Variants of a nanobody against dienelactone hydrolase

The target was a dienelactone hydrolase from cyanobacteria of the order Synechococcales. The site spanned a helical surface and neighbouring strands, where hydrophobic and aromatic side chains lay among glutamates and arginines.

Target sequence: MKSEWIVIKEGSVPLRCWWSKPSQGRDEIVEGPNRVALVLPEIFGVNNWVRSVADRLATRGIPALAMPLFSRTAPELELGYSEDNLIEGRRHKDSTSMEQILTDTYTAICWLNKQLDQPQITVIGFCFGGHAALITATMTEVRETFNFYGAGVSKTRPGGGAPSLELLPQVSGRLTCLCGTADPLIPTSDRQAIQAALRMQDPDEERLRYVEIIGADHGFMCEERDSFAAEASALGWHLLLESLER

Starting nanobody (VHH) sequence: EVQLLESGGGLVQPGGSLRLSCAASGFIHRVALVSWVRQAPGKGPEWVSGIMWTTHQAYYARSVEGRFTISRDNSKNTLYLQMNSLRAEDTAVYYCAKPDHRGQDLDNFVNWHRGQGTLVTVSS

The two are predicted to dock like this:
Amino acid sequence: MKSEWIVIKEGSVPLRCWWSKPSQGRDEIVEGPNRVALVLPEIFGVNNWVRSVADRLATRGIPALAMPLFSRTAPELELGYSEDNLIEGRRHKDSTSMEQILTDTYTAICWLNKQLDQPQITVIGFCFGGHAALITATMTEVRETFNFYGAGVSKTRPGGGAPSLELLPQVSGRLTCLCGTADPLIPTSDRQAIQAALRMQDPDEERLRYVEIIGADHGFMCEERDSFAAEASALGWHLLLESLER
Amino acid sequence: EVQLLESGGGLVQPGGSLRLSCAASGFIHRVALVSWVRQAPGKGPEWVSGIMWTTHQAYYARSVEGRFTISRDNSKNTLYLQMNSLRAEDTAVYYCAKPDHRGQDLDNFVNWHRGQGTLVTVSS
Repeated sequence: MKSEWIVIKEGSVPLRCWWSKPSQGRDEIVEGPNRVALVLPEIFGVNNWVRSVADRLATRGIPALAMPLFSRTAPELELGYSEDNLIEGRRHKDSTSMEQILTDTYTAICWLNKQLDQPQITVIGFCFGGHAALITATMTEVRETFNFYGAGVSKTRPGGGAPSLELLPQVSGRLTCLCGTADPLIPTSDRQAIQAALRMQDPDEERLRYVEIIGADHGFMCEERDSFAAEASALGWHLLLESLER
Repeated sequence: EVQLLESGGGLVQPGGSLRLSCAASGFIHRVALVSWVRQAPGKGPEWVSGIMWTTHQAYYARSVEGRFTISRDNSKNTLYLQMNSLRAEDTAVYYCAKPDHRGQDLDNFVNWHRGQGTLVTVSS
């Protein structure tokens, strides 16, 4: 596995991304569809934990690009998880629109298409990155999306307008939304709205899937946060890898 | 300390049913995700289903959802996998397993705490 910072300059702003590739050694060869992951961060930027997500995917033979969501206000943002960092990260989130998210993720997807021969693209997002992943799932290039605890999708859209859940008719790929029942940013009414919207669009739940984890808090995937929940995190990884390694 | 013992495997025709059992000891009071993982000959391990031990919340891989049911016996430390509408592609050795704590060692199934496995063969 090899990882490096790269800058994608083909779009409206430079994207400083973490690019993790499988080793070309025999132990890392993966047969099957040519797959790649696009990893969308929490409000803390492409920090150590987000880079570790990309690195772990690459160790499993799946190339992964972790990209920034705040390239216009903080192109190199890497925050820890203090209250002051949370306040700063929210400021950048509040300045970010759906149009910016689509522009930047499209740029990254185009770049990935040049690196690999017709890759199957999976978008993976956490927190705000989960919300951004749902938005990015509207692109026909996206085969599958994992929205880990993306807050606000039932009530808001970055930059304003109708809630992002109303975009679901435009999602042609597979989508899994994961929410914890102890997450204060996604209360019961929001989780019910998410589940109802997914069922309305896909009554058989074969393509659009809602996964609820009893007792999990916001950020349950992140080992560096107090909200980390090892068993919930293990479930999240099982579902992700089952999809990516098929 | 944790011991897992799978049973109930066998030969079954496509469309048939089979119920696997896993006797567990050594962690009856812990909150844990306990799973069924299968491995076909010459293939990598595939996570099939998991249950949160205390809450009984069940989860499934897409390949088995609607056909398989994971459950836990409250009076015994036993995990079950009810497999219905079996297909040839379900042929595998089935393991009752849990990941090592703190580890998201998704690279190597051998690091999981697991039993010896039970063979399920689906053949017409």

All structures and binding outcomes described here were predicted by computation, not measured. Residues are numbered sequentially along each chain, not by an antibody scheme.

In the starting model, the binder's Leu33 (CDR1), Trp47 (framework), Met52 (CDR2) and Trp112 (CDR3) lay along the target helix bearing Glu231, Leu235 and His238. Gln57 and Tyr59 of CDR2 were hydrogen bonded to the backbone of an adjacent target strand, and framework Arg62 to the target's Thr176.

The first mutant combined Q104G and D107S in CDR3 and was a far poorer predicted binder than the start. The binder's Gln104 had made no steady contact, and its Asp107 had only grazed the target's Arg56 and Arg60, yet the mutant could not be placed on the target with confidence. Such sparse contacts did not explain the loss, although glycine may have loosened the loop, and serine removed a negative charge near the arginines. The start remained the current lead.

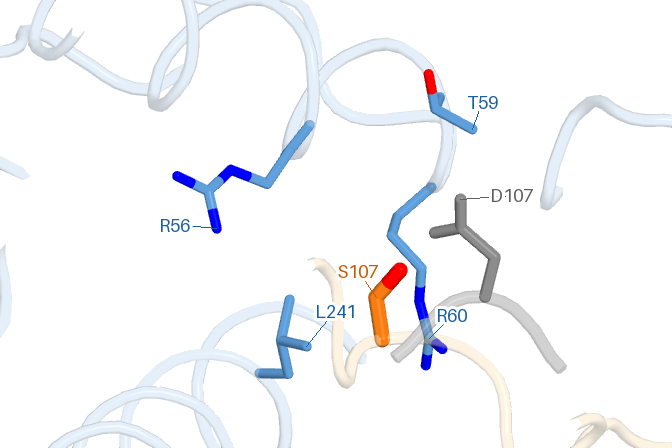
D107S beside target Arg56 and Arg60, with the old side chain in gray, the new one in orange and target residues in blue. Throughout, dashed lines are the polar contacts of just the one model drawn; the text follows the consensus of the predictions, so the two can differ.

Pairing Q57I in CDR2 with Q104G had a strongly negative predicted effect. The binder's Gln57 had rested against target Ile214 and formed hydrogen bonds to the backbone there and at Glu212. An isoleucine side chain cannot form such bonds, which may be why no reliable binding arrangement emerged, but the glycine could also have contributed.

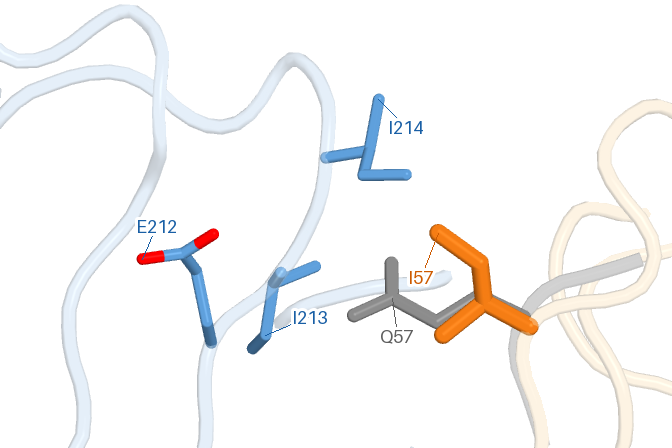
Q57I laid onto the earlier design's pose, beside target Glu212, Ile213 and Ile214.

When Q57I was combined with D107S, the modelled interface deteriorated sharply. The mutant gave up both the amide that bonded to the target strand and the acid near the target arginines, and its position was uncertain. Every pairing of Q57I, Q104G and D107S had now fared badly, so no one change could account for all the losses. None was kept.

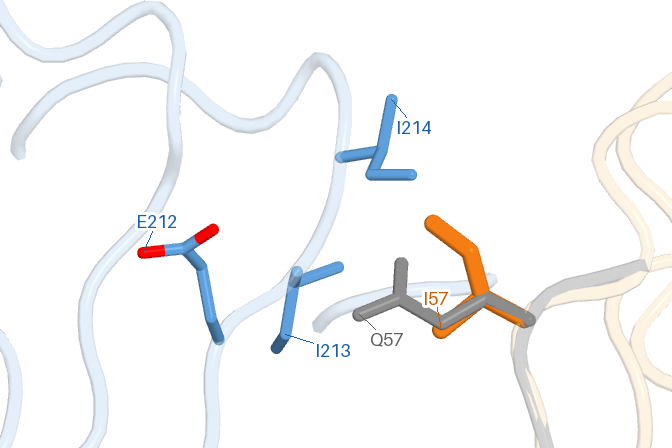
Target Glu212 to Ile214 with the Q57I change, overlaid on the earlier design's pose.

L33H, a single change in CDR1, gave a poorer predicted binder. The binder's Leu33 had nestled against target Glu231, Ala234 and Leu235, with a backbone hydrogen bond to Glu231. With histidine, the model found no dependable placement. A flat, polar ring probably suited this largely nonpolar patch of helix less well than an aliphatic side chain, and leucine stayed.

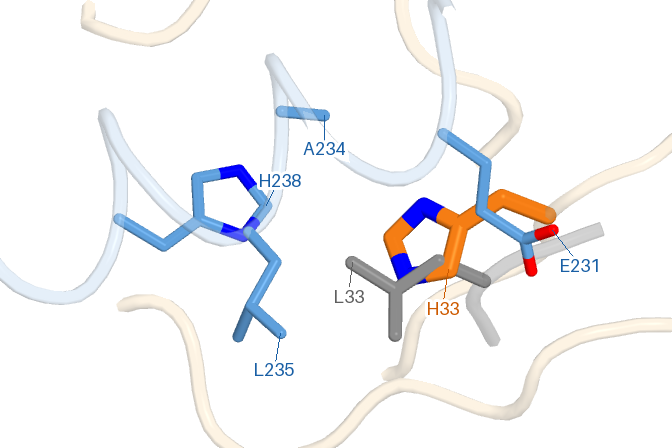
L33H near target Glu231, Ala234, Leu235 and His238.

The predicted effect of S35I in CDR1 together with Q104D in CDR3 was negative. In the current lead, Ser35 just reached the target's His238 and Gln104 had no lasting partner; the mutant's contacts could not be assigned reliably. Isoleucine may have crowded a space suited to a small residue, or aspartate may have disturbed the loop, but the contacts did not settle the matter.

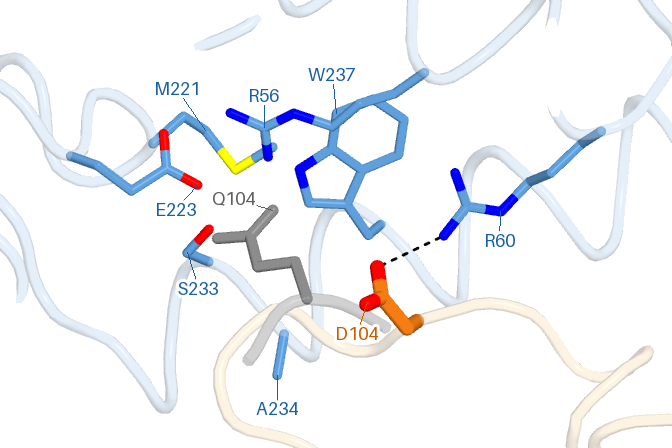
Q104D with target residues including Arg56, Arg60, Glu223 and Trp237.

A mutant carrying M52Y in CDR2 and H101F in CDR3 was a much poorer predicted binder. The binder's Met52 had lain against target Glu231, which its His101 also brushed. Both changes put larger rings near that glutamate, and the complex was no longer well defined. Crowding was a plausible cause, though it could not be pinned on either change.

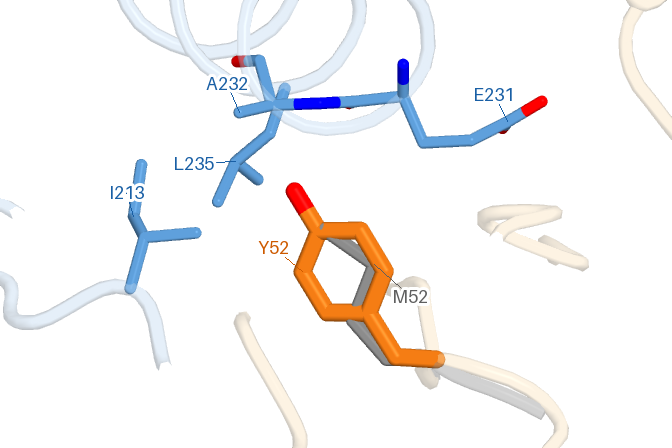
M52Y laid onto the earlier design's pose, among target Ile213, Glu231, Ala232 and Leu235.

With L33Y and S35Y, both in CDR1, the modelled interface deteriorated greatly. Bulky phenol rings replaced the leucine that had fitted against target Ala234 and Leu235 and the small serine near target His238. No trustworthy placement resulted, perhaps because CDR1 lay too close to the helix to accommodate both rings. The starting design was still the current lead.

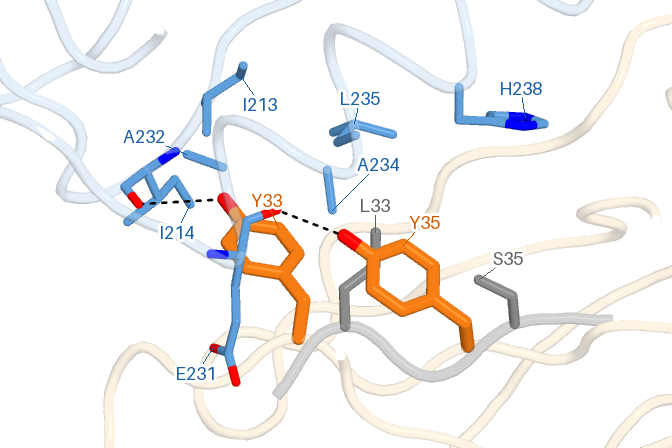
L33Y and S35Y with target Glu231, Ala234, Leu235 and His238.

The CDR3 changes L106V and N108S produced a better predicted binder. The binder's Leu106 had only skimmed target His238, whereas Val106 settled against target Trp237. Ser108, like the asparagine before it, made only glancing contact with target Arg60. The new nonpolar contact suggested that valine supplied the gain, although the changes were tested together. This mutant became the current lead.

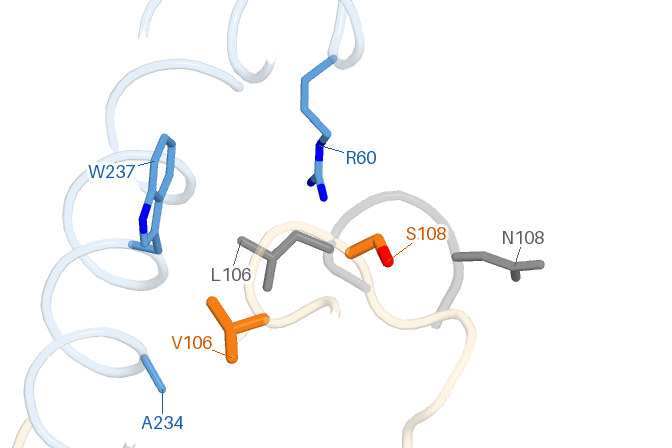
L106V and N108S near target Arg60, Ala234 and Trp237, with the old binder laid onto the new pose.

Introducing Q57I and W112E into this lead had a strongly negative predicted effect. The binder lost the glutamine that bonded to the target strand, along with the CDR3 tryptophan that had leaned on target His238, and it could not be positioned with any certainty. Glutamate also brought negative charge toward an already acidic helix. Either change could have done the damage, and both were discarded.

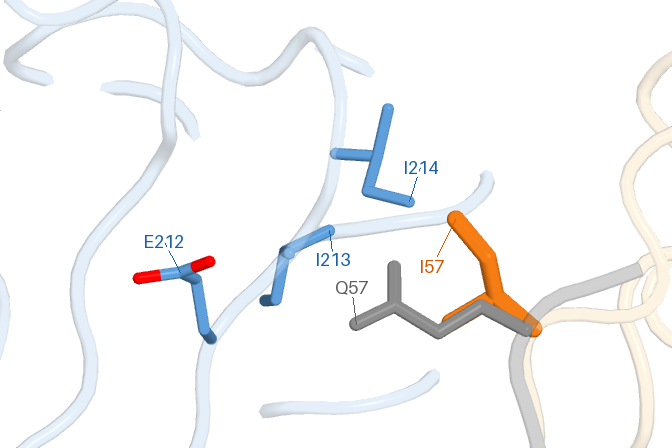
Q57I next to target Glu212, Ile213 and Ile214, shown on the earlier design's pose.

M52Y on its own made a poorer predicted binder. In the current lead, Met52 fitted against target Glu231 and Leu235, but Tyr52 contacted target Ile213 instead, and the binder's Gln57 lost its hydrogen bond to the backbone of target Ile214. In the framework, Arg62 gained a backbone hydrogen bond to target Glu242, while Glu46 lost both an unfavorable approach to that glutamate and a salt bridge with target Arg246. The rigid ring seemed to shift the binder where flexible methionine had conformed to the helix. Methionine was retained.

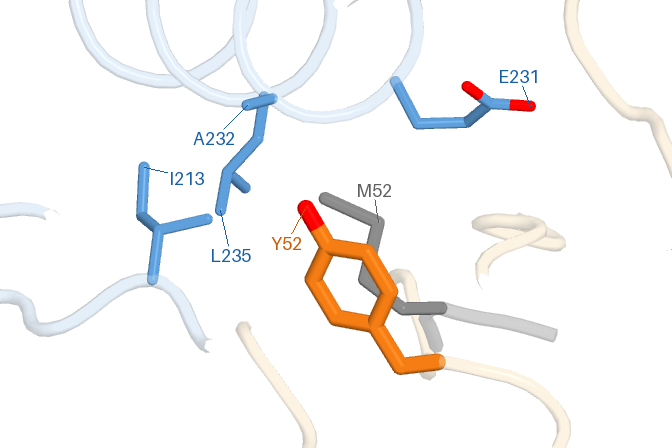
M52Y among target Ile213, Glu231, Ala232 and Leu235.

With D107W and W112Y in CDR3, the modelled interface improved. The binder's Asp107 had scarcely reached target Arg60, but Trp107 lay against target Arg56 and Trp237 and formed a hydrogen bond to Arg60 through its backbone. Tyr112 touched target His238 more lightly than tryptophan had, while the binder's Phe109 gained contact with that histidine. An indole ring can lie favorably against both arginines and aromatic rings, making Trp107 the likelier source of the gain, though it was not tested alone. Both changes were carried forward.

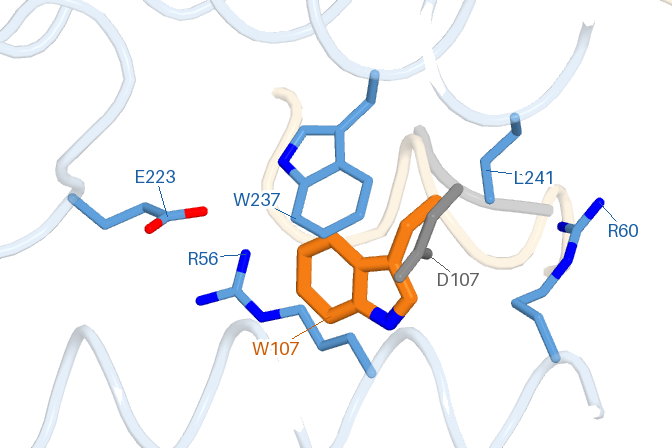
D107W with target Arg56, Arg60, Trp237 and Leu241.

S108N restored the original asparagine in CDR3, and its predicted effect was positive. Ser108 had hardly touched target Arg60, whereas the longer Asn108 formed a hydrogen bond to it. The binder's Trp107 gave up its own backbone bond to that arginine, but both it and Phe109 gained contact with target Leu241, and the binder's Tyr112 closed against target His238. Asparagine had made no such bond in the starting design, so its value probably depended on the altered loop around it. This mutant became the current lead.

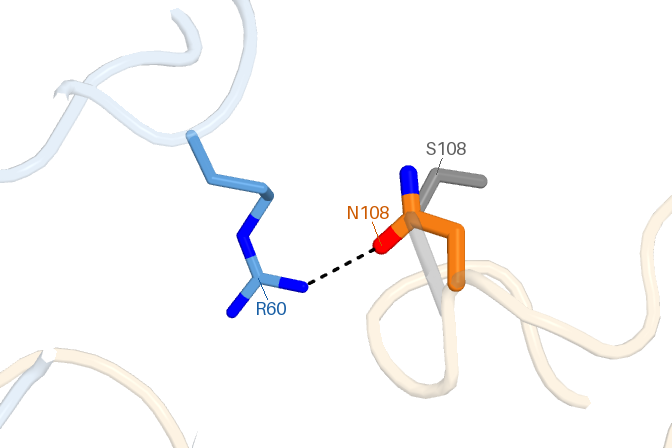
S108N beside target Arg60.

N108Y, at the same position, yielded a far poorer predicted binder. Tyrosine lost the hydrogen bond and only brushed target Arg60 and His238, and the binder's Trp107 came away from target Leu241. A backbone hydrogen bond from binder Leu33 to target Glu231 and contact between binder Tyr59 and target Ile213 appeared but did not compensate. In this loop, serine seemed too short to bond to the arginine and tyrosine too bulky. Asparagine stayed.

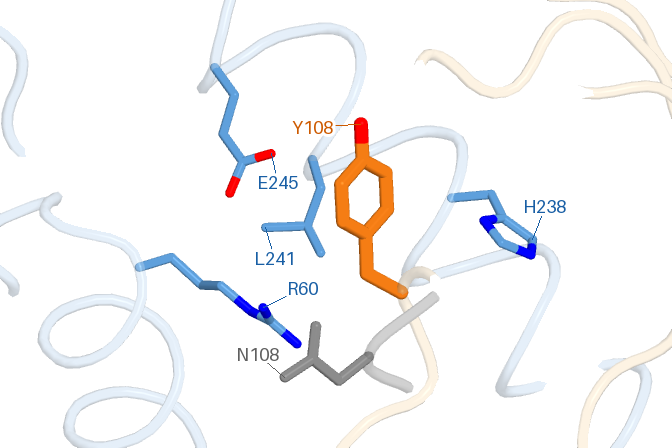
N108Y near target Arg60, His238, Leu241 and Glu245.

When W107S and F109L were made together in CDR3, the modelled interface deteriorated severely. The binder's Trp107 had covered target Arg56, Arg60, Trp237 and Leu241, and its Phe109 had rested on target His238 and Leu241. With smaller side chains at both positions, no convincing complex formed. Loss of aromatic surface was the likely cause, although the share of each change was unknown, and neither was kept.

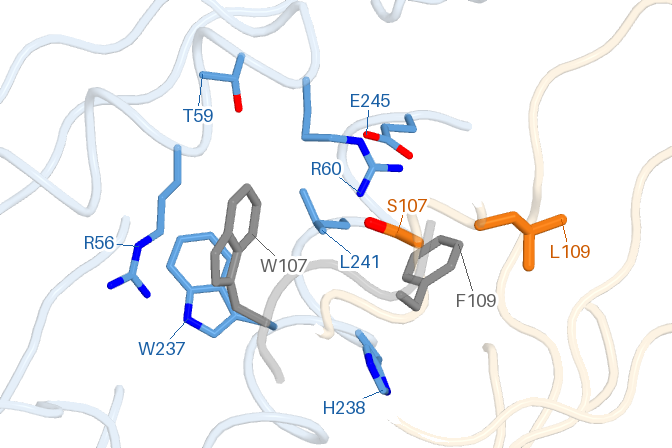
W107S and F109L laid onto the earlier design's pose, with target Arg56, Arg60, Trp237, His238 and Leu241.

The best design overall was the lead obtained with S108N. It differed from the start by L106V, D107W and W112Y, and was a far better predicted binder, with a confidently modelled interface.

Final sequence: EVQLLESGGGLVQPGGSLRLSCAASGFIHRVALVSWVRQAPGKGPEWVSGIMWTTHQAYYARSVEGRFTISRDNSKNTLYLQMNSLRAEDTAVYYCAKPDHRGQDVWNFVNYHRGQGTLVTVSS

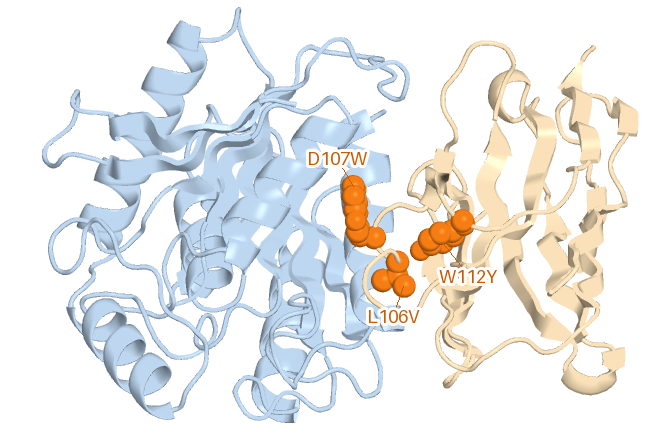
The whole final complex, with the target in pale blue, the binder in pale orange and the side chains that differ from the start as orange spheres.

Against this target, the predictions favored a CDR3 that combined nonpolar coverage with well-placed hydrogen bonds. In the binder, that meant a large aromatic at 107 against target Arg56, Arg60, Trp237 and Leu241, an asparagine at 108 bonded to target Arg60, and aromatics at 109 and 112 around target His238. A compact valine at 106 accompanied them, lying against target Ala230 and Ala234 in the final model. Elsewhere the predictions favored keeping the binder's aliphatic Leu33 and flexible Met52 against target Leu235, and probably its polar Gln57 on the strand backbone. The binder's Trp47, Tyr59 and Arg62 also carried the interface but were never varied.

The single changes that the predictions disfavored were histidine at binder position 33 and tyrosine at 52 or 108, where serine also fell short of asparagine. Larger residues at 35, isoleucine at 57, glycine or aspartate at 104, serine at 107, leucine at 109 and glutamate at 112 also appeared best avoided, with less certainty because each was tested only alongside another change.